Scientist: The target is a Microbacterium protein of the 2'-5' RNA ligase family: MSERLERRLLLSVDIKSDIAPSSCARDDRRKGEEMKRSAIIVELAHVGALSDLRDLHAQDARLGVPPHITVLFPFVDLEADGLTPSLRSRLARAISGVTPFEYRLTDTRWFGDTVLWLAPDDPEPFRRLTRAVLAEFPGCRPYDGAHDGLMPHATVGDSGSLAALRRAEEQILPALPLCGMVAHAALIVEADPGTWRRAERFALGRADNLNG

The starting minibinder is: MSEEEKKEEEAVEIRMEILLKAFQMAKKIRKKRPGIFSVDLMFESLRNILRKLAAAKTLEEALKVLEKHMPIIMEHYEVLKKMLESIEREEEEQ

Structure prediction before any mutation:
């Protein structure tokens, strides 16, 4: 690339924060292009109305992501073989430190007029789960450390016209509140060609693991 | 610089500017509304393309990277532009 264009690029991005390798520790035994991205999510219980609307209106549903609330993305990059035993044990330990909890998705909310999402009445249990994972994986801090300000949310739709999303809102409102139990967190992994699949579920804590 | 090299440089520059704009819009949305999974996906995709572009040694290599990814760059640019404009309107009305 010419020196002029290289300088233009470097003046426009921060090499360390924008285009350097991921801050999560990664073994680069293969080319970085063959590493698979991953995320940790809470899969929402069987919620047919939400699933149907997501199939029509949510970009990530088209890529195979089920109805969910994101716990952490990006998580660590993975080789095609998935988690190493050490990484699996660390993630299992982090997640098992959080007591299972109930949720209620009670409201529709919007980011601008382009993203329709469902809000929990109490976001704190989801934030605890995120903090537990980040305590074990401090290099995975998203948003330059602003993760404490994240609003846990379940996207209904983020593509198509405002009119289509407003109709989706009219359809989901009678199904609220959507209620369920969080007993597991799921690791989802990017697959070829850029679709996502569940790789593994990790149990939240059990009563027999308490001091008792 | 030859006429062919000037044409290649211009072709790279035009495409690179669109990529840079899309990336900066994604960063701005993520700062204003952190945690939107689709925006995070677009941000990571654009960042990966930028890494490949930064590694290119010649105009020919750079142009190959940009041409390969231009459809996704343009798709993300349009989506991110709409999202950012919507968020900024919301902030002005509050």

Where do they meet?

Colleague: Binder helix 1 runs along target R4, L5, R8 and D18. The following loop and helix 2 meet target F111, Y143, F73, W196 and I19, while helix 3 reaches target D113. All structures and binding changes here are computed, with no confirming measurement.

Scientist: Could the binder substitutions L53->R + R89->L weaken the interaction?

Colleague: Unlikely; it is predicted to stay similar. Binder position 53 leaves target M1, and leucine at 89 cannot keep the salt bridge to target D113. Both contacts seem dispensable, but neither substitution is kept.

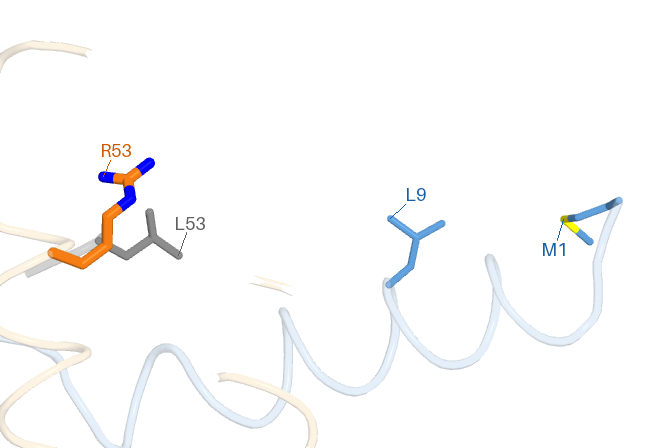
Binder L53->R beside target M1 and L9, with the old side chain gray, the new one orange and target residues blue. Dashes in these pictures mark polar contacts in a single prediction; the description keeps to bonds found in a majority of the models.

Scientist: Is binding preserved in the K52->E mutant?

Colleague: Preserved and improved, in the prediction. Neither side chain at this helix 2 position makes a lasting target contact. Binder L41 gains a backbone hydrogen bond to target R37, but the contacts don't explain how. This becomes the best design so far.

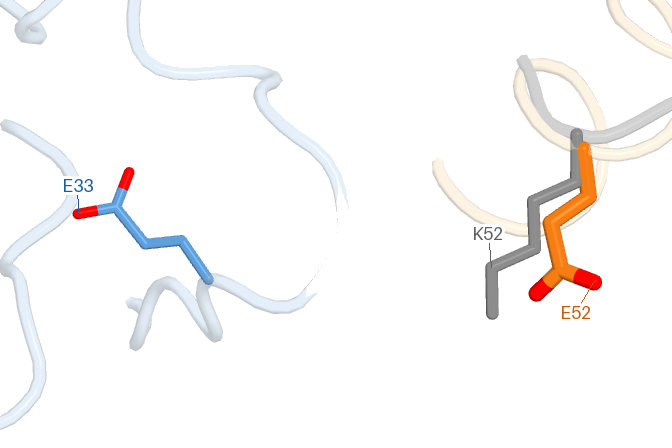
Binder K52->E, shown with target E33.

Scientist: Does adding F23->W + R30->K + R51->H strengthen the binder's hold?

Colleague: No, predicted binding gets weaker. In helix 1, W23 only grazes target V13 and D18, where phenylalanine rested, and K30 loses target Y143. In helix 2, H51 gives up arginine's hydrogen bonds to the target backbone at I19 and A20. Any of these losses could contribute.

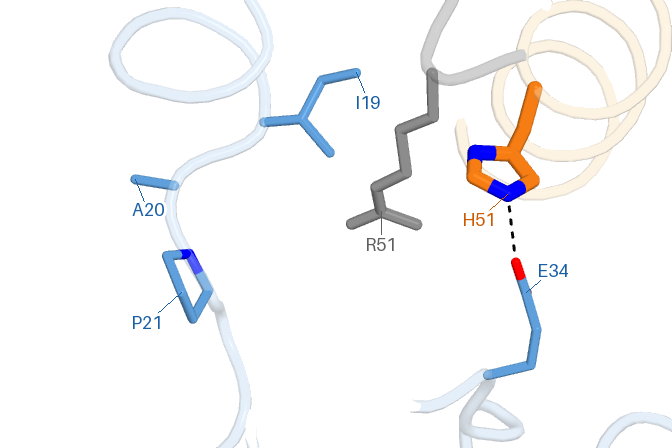
Binder R51->H with target I19, A20 and P21.

Scientist: Does E9->R + L41->F improve binding?

Colleague: No, it is expected to make binding worse. In helix 1, a salt bridge to target R4 gives way to neighbouring positive charges, which probably repel. In helix 2, the bulkier F41 keeps target W196 but trades target F73 for R37 and L63.

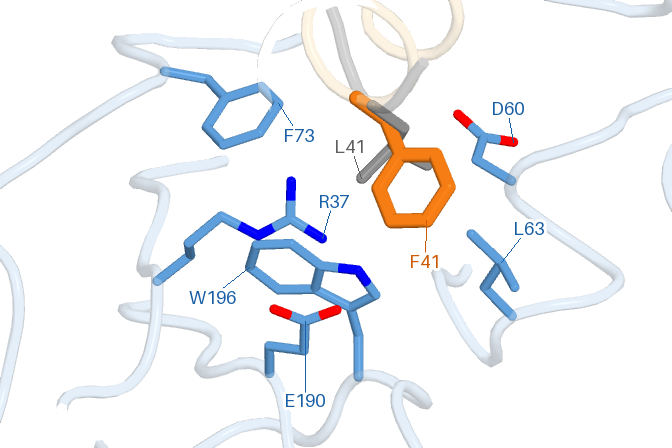
Binder L41->F among target R37, L63, F73 and W196.

Scientist: What do you predict for target engagement with M16->L + I36->L?

Colleague: Probably weaker engagement. Binder M16 lies against target L5 and R8, whereas the shorter leucine only brushes L5. Loop position 36 touches target F111 either way, so lost reach at 16 is a plausible cause, though it isn't isolated.

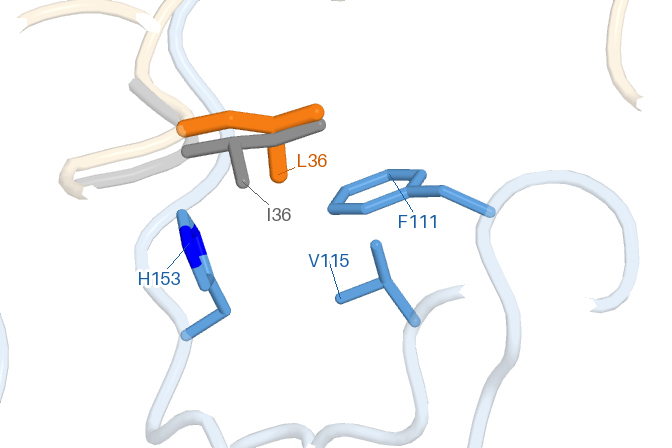
Binder I36->L near target F111, V115 and H153.

Scientist: Could R30->Y weaken the interaction?

Colleague: Yes, the prediction is that it does. The tyrosine still leans on target Y143 and even adds a hydrogen bond to its backbone, but binder R33 loses target F111. That neighbouring loss may outweigh the new bond.

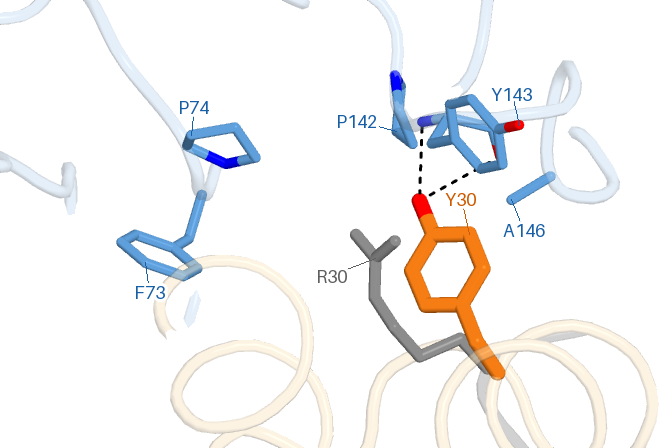
Binder R30->Y with target F73, P74 and Y143.

Scientist: Is binding preserved with E13->D + R33->Y?

Colleague: Yes, and predicted to improve. The shorter acid in helix 1 gives up target L5 but forms salt bridges with target R8 as well as R4. In the loop, Y33 keeps the contact with target F111, and its ring may suit that aromatic partner. Either could help, and both join E52 in the best design so far.

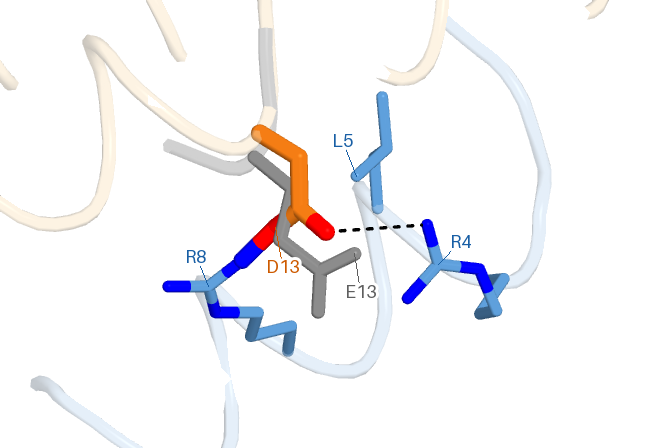
Binder E13->D beside target R4, L5 and R8.

Scientist: Does D13->E + D40->F + A54->L strengthen the hold on the target?

Colleague: No, modelled binding gets far weaker. Binder E13 keeps the salt bridges, and L54 in helix 2 settles against target L9, L10 and I19. Earlier in that helix, F40 retains target F73 but loses aspartate's hydrogen bond and contact with target Y143. That loss is the likeliest culprit.

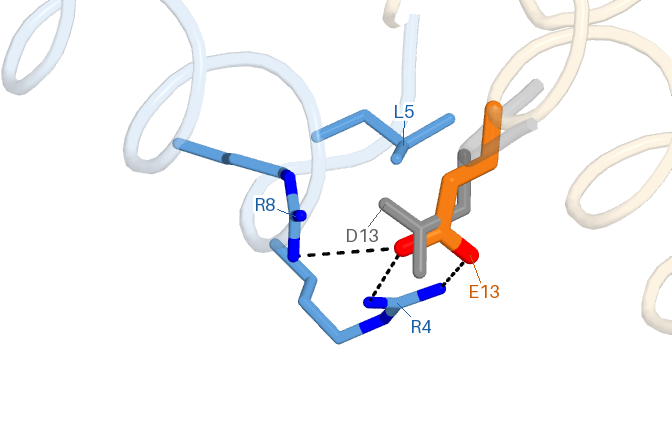
Binder D13->E with target R4, L5 and R8.

Scientist: Does Y33->P + L41->K improve binding?

Colleague: No, computed binding is far worse. Binder P33 loses target F111, while K41 leaves target F73 and W196 for polar bonds with Q59 and D158. The whole binder sits differently. Proline may distort the loop, and a charge probably suits the aromatic patch poorly.

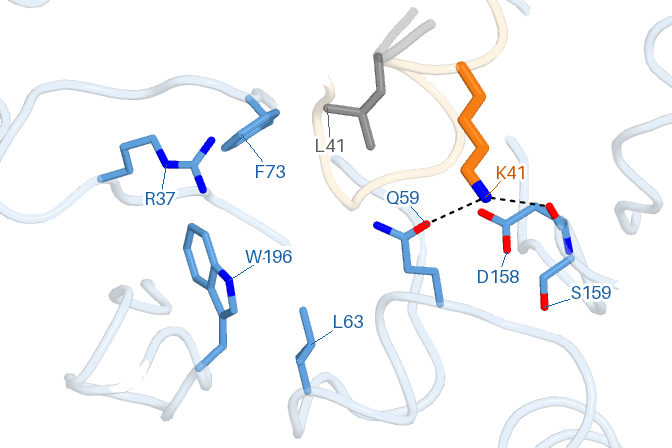
Binder L41->K with target Q59, F73, D158 and W196.

Scientist: Predict the consequence of K27->Y + P34->M + D40->L.

Colleague: Much weaker engagement is expected. Binder Y27 touches target D14, giving up lysine's salt bridge to target D18. In the loop, M34 keeps target Y143 and adds G149, but binder L40 cannot hydrogen-bond to Y143. Both hydrophobic replacements of D40 accompany large drops, though always alongside other changes.

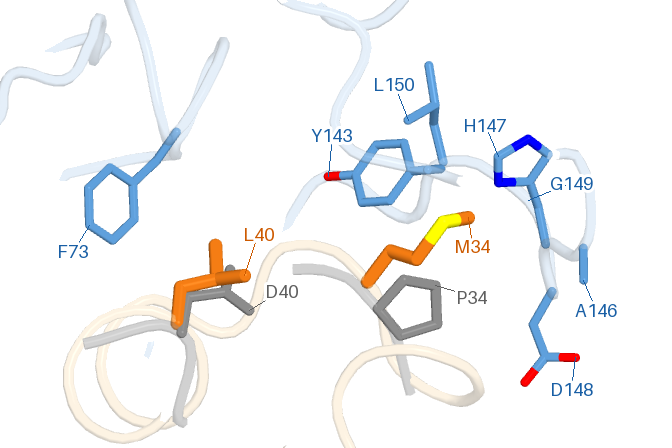
Binder P34->M + D40->L near target F73, Y143 and G149.

Scientist: Could L41->P + A54->L + M83->H weaken the interaction?

Colleague: Yes, it is predicted to. Binder P41 keeps target F73 but loses W196, and proline may strain helix 2. That seems to outweigh any benefit from L54 meeting target L9, L10 and I19, or from H83 in helix 3 hydrogen-bonding to target T114.

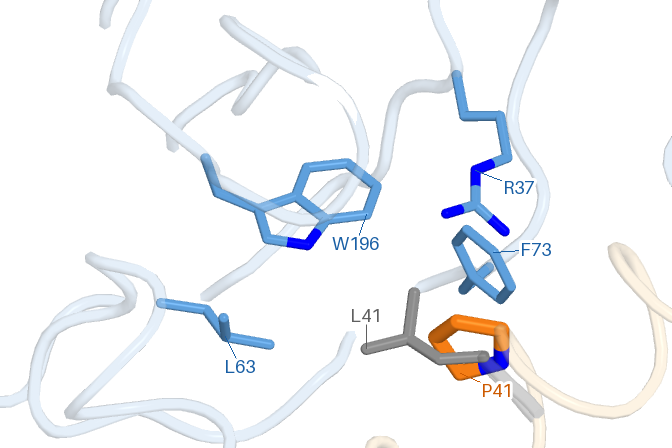
Binder L41->P among target R37, L63, F73 and W196.

Scientist: Is binding preserved in the R51->Y + S86->R mutant?

Colleague: Yes, essentially preserved, as modelled. Binder Y51 trades hydrogen bonds to the backbone of target I19 and A20 for contact with P21. In helix 3, R86 loses serine's bond to the target D113 side chain, keeps the one to its backbone and reaches target G160. Gains and losses may cancel, and the mutant isn't carried forward.

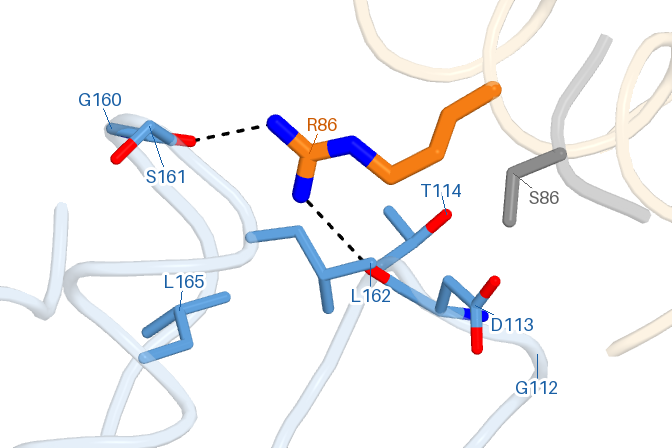
Binder S86->R near target D113, T114 and G160.

Scientist: Does E9->A + D13->S + E52->A strengthen the binder's grip?

Colleague: No, predicted binding stays roughly where it was. Binder positions 9 and 13 lose their salt bridges, though S13 hydrogen-bonds to target R8, and position 52 still has no stable partner. These acids appear nonessential, so the earlier gain at 52 may have come from removing lysine. The best design so far stands.

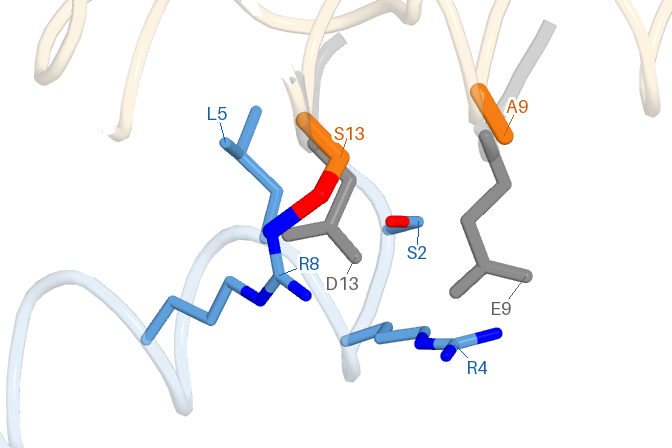
Binder D13->S + E9->A with target S2, R4, L5 and R8.

Scientist: Does S45->T + N48->R + A54->L improve binding?

Colleague: Yes, according to the prediction. All lie in helix 2, where T45 keeps serine's hydrogen bond to target R37. Binder N48 had no lasting contact, but arginine forms salt bridges with target D77 and E190, despite lying against the positive R37. Binder L54 nestles among target L9, L10 and I19, a patch alanine hardly reached. No substitution earns sole credit, and L54 also appears in weaker mutants. All three are kept.

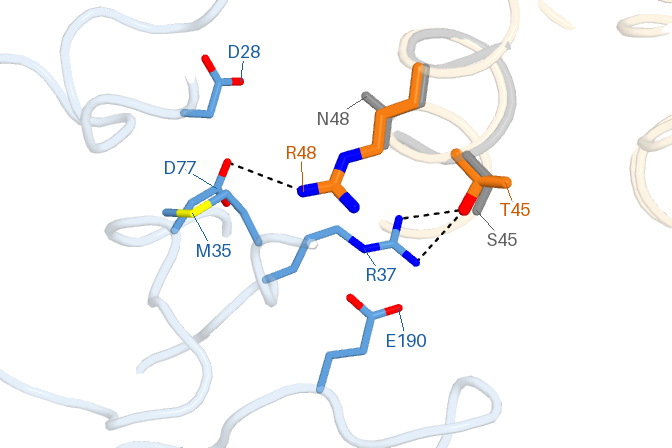
Binder N48->R + S45->T with target R37, D77 and E190.

Scientist: What should F23->N + L50->M + L53->W do to engagement?

Colleague: Probably little, the prediction says. Binder N23 loses target V13 and only skims D18, M50 keeps target I19, and W53 loses leucine's contact with target L9. The thinner contacts don't explain the unchanged result, and none of these substitutions is kept.

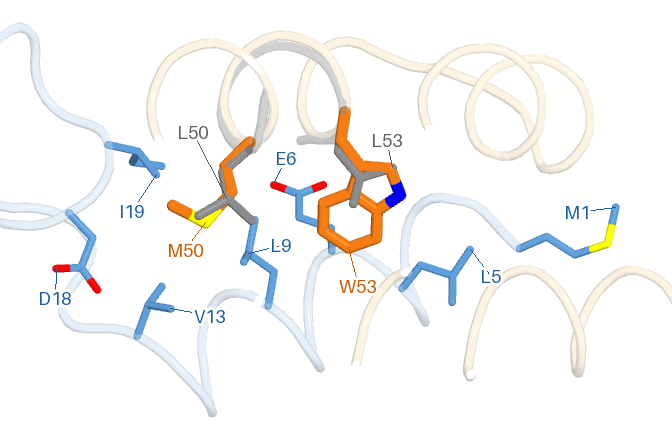
Binder L53->W + L50->M near target M1, L9 and I19.

Scientist: Could F23->L + F37->I + R51->H weaken the interaction?

Colleague: Yes, a large weakening is predicted. Binder F37, at the start of helix 2, sits among target D60, F73 and W196, while the smaller isoleucine touches T70 and F73. Binder L23 shifts to target I15, and H51 loses the hydrogen bond to the backbone of target I19. Other mutants tolerate changes at 23 and 51, which points to the lost ring at 37, although H51 appears in another weaker mutant too.

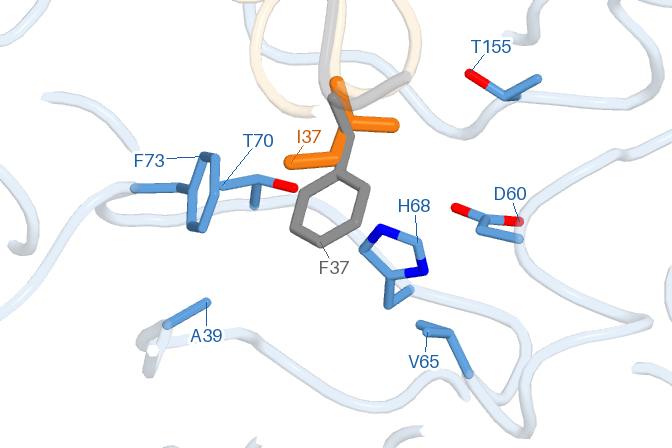
Binder F37->I among target D60, T70 and F73.

Scientist: Which design is best overall?

Colleague: The one carrying E13->D + R33->Y + S45->T + N48->R + K52->E + A54->L. It is predicted to bind far better than the start, with a confidently modelled interface: MSEEEKKEEEAVDIRMEILLKAFQMAKKIRKKYPGIFSVDLMFETLRRILRELLAAKTLEEALKVLEKHMPIIMEHYEVLKKMLESIEREEEEQ

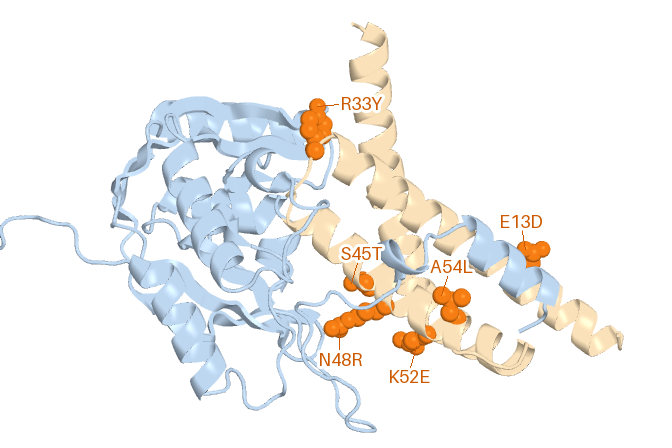
The whole final complex, with the target pale blue, the binder pale orange and side chains that differ from the start as orange spheres.

Scientist: So what does this target want from a binder?

Colleague: The predictions favor an interface centred on the binder's loop and helix 2, though most individual roles are inferred from combined substitutions. They favor aromatic F37 and aliphatic L41 against target F73 and W196, and a hydrogen-bond acceptor like D40 facing target Y143. Binder position 30 does better as arginine than as tyrosine.

Around that centre, predicted gains come with tyrosine at binder 33 against target F111, a short acid at 13 near target R4 and R8, arginine at 48 reaching target D77 and E190, and leucine at 54 in the hydrophobic patch around target L9. A hydroxyl at binder 45 maintains the bond to target R37, and glutamate beats lysine at 52. Binder positions 53, 86 and 89 look tolerant.

The predictions argue against hydrophobic residues at binder 40, lysine, proline or phenylalanine at 41, and losing the ring at 37. Proline at 33, histidine at 51, a shorter side chain at 16 and a positive charge facing target R4 also look best avoided.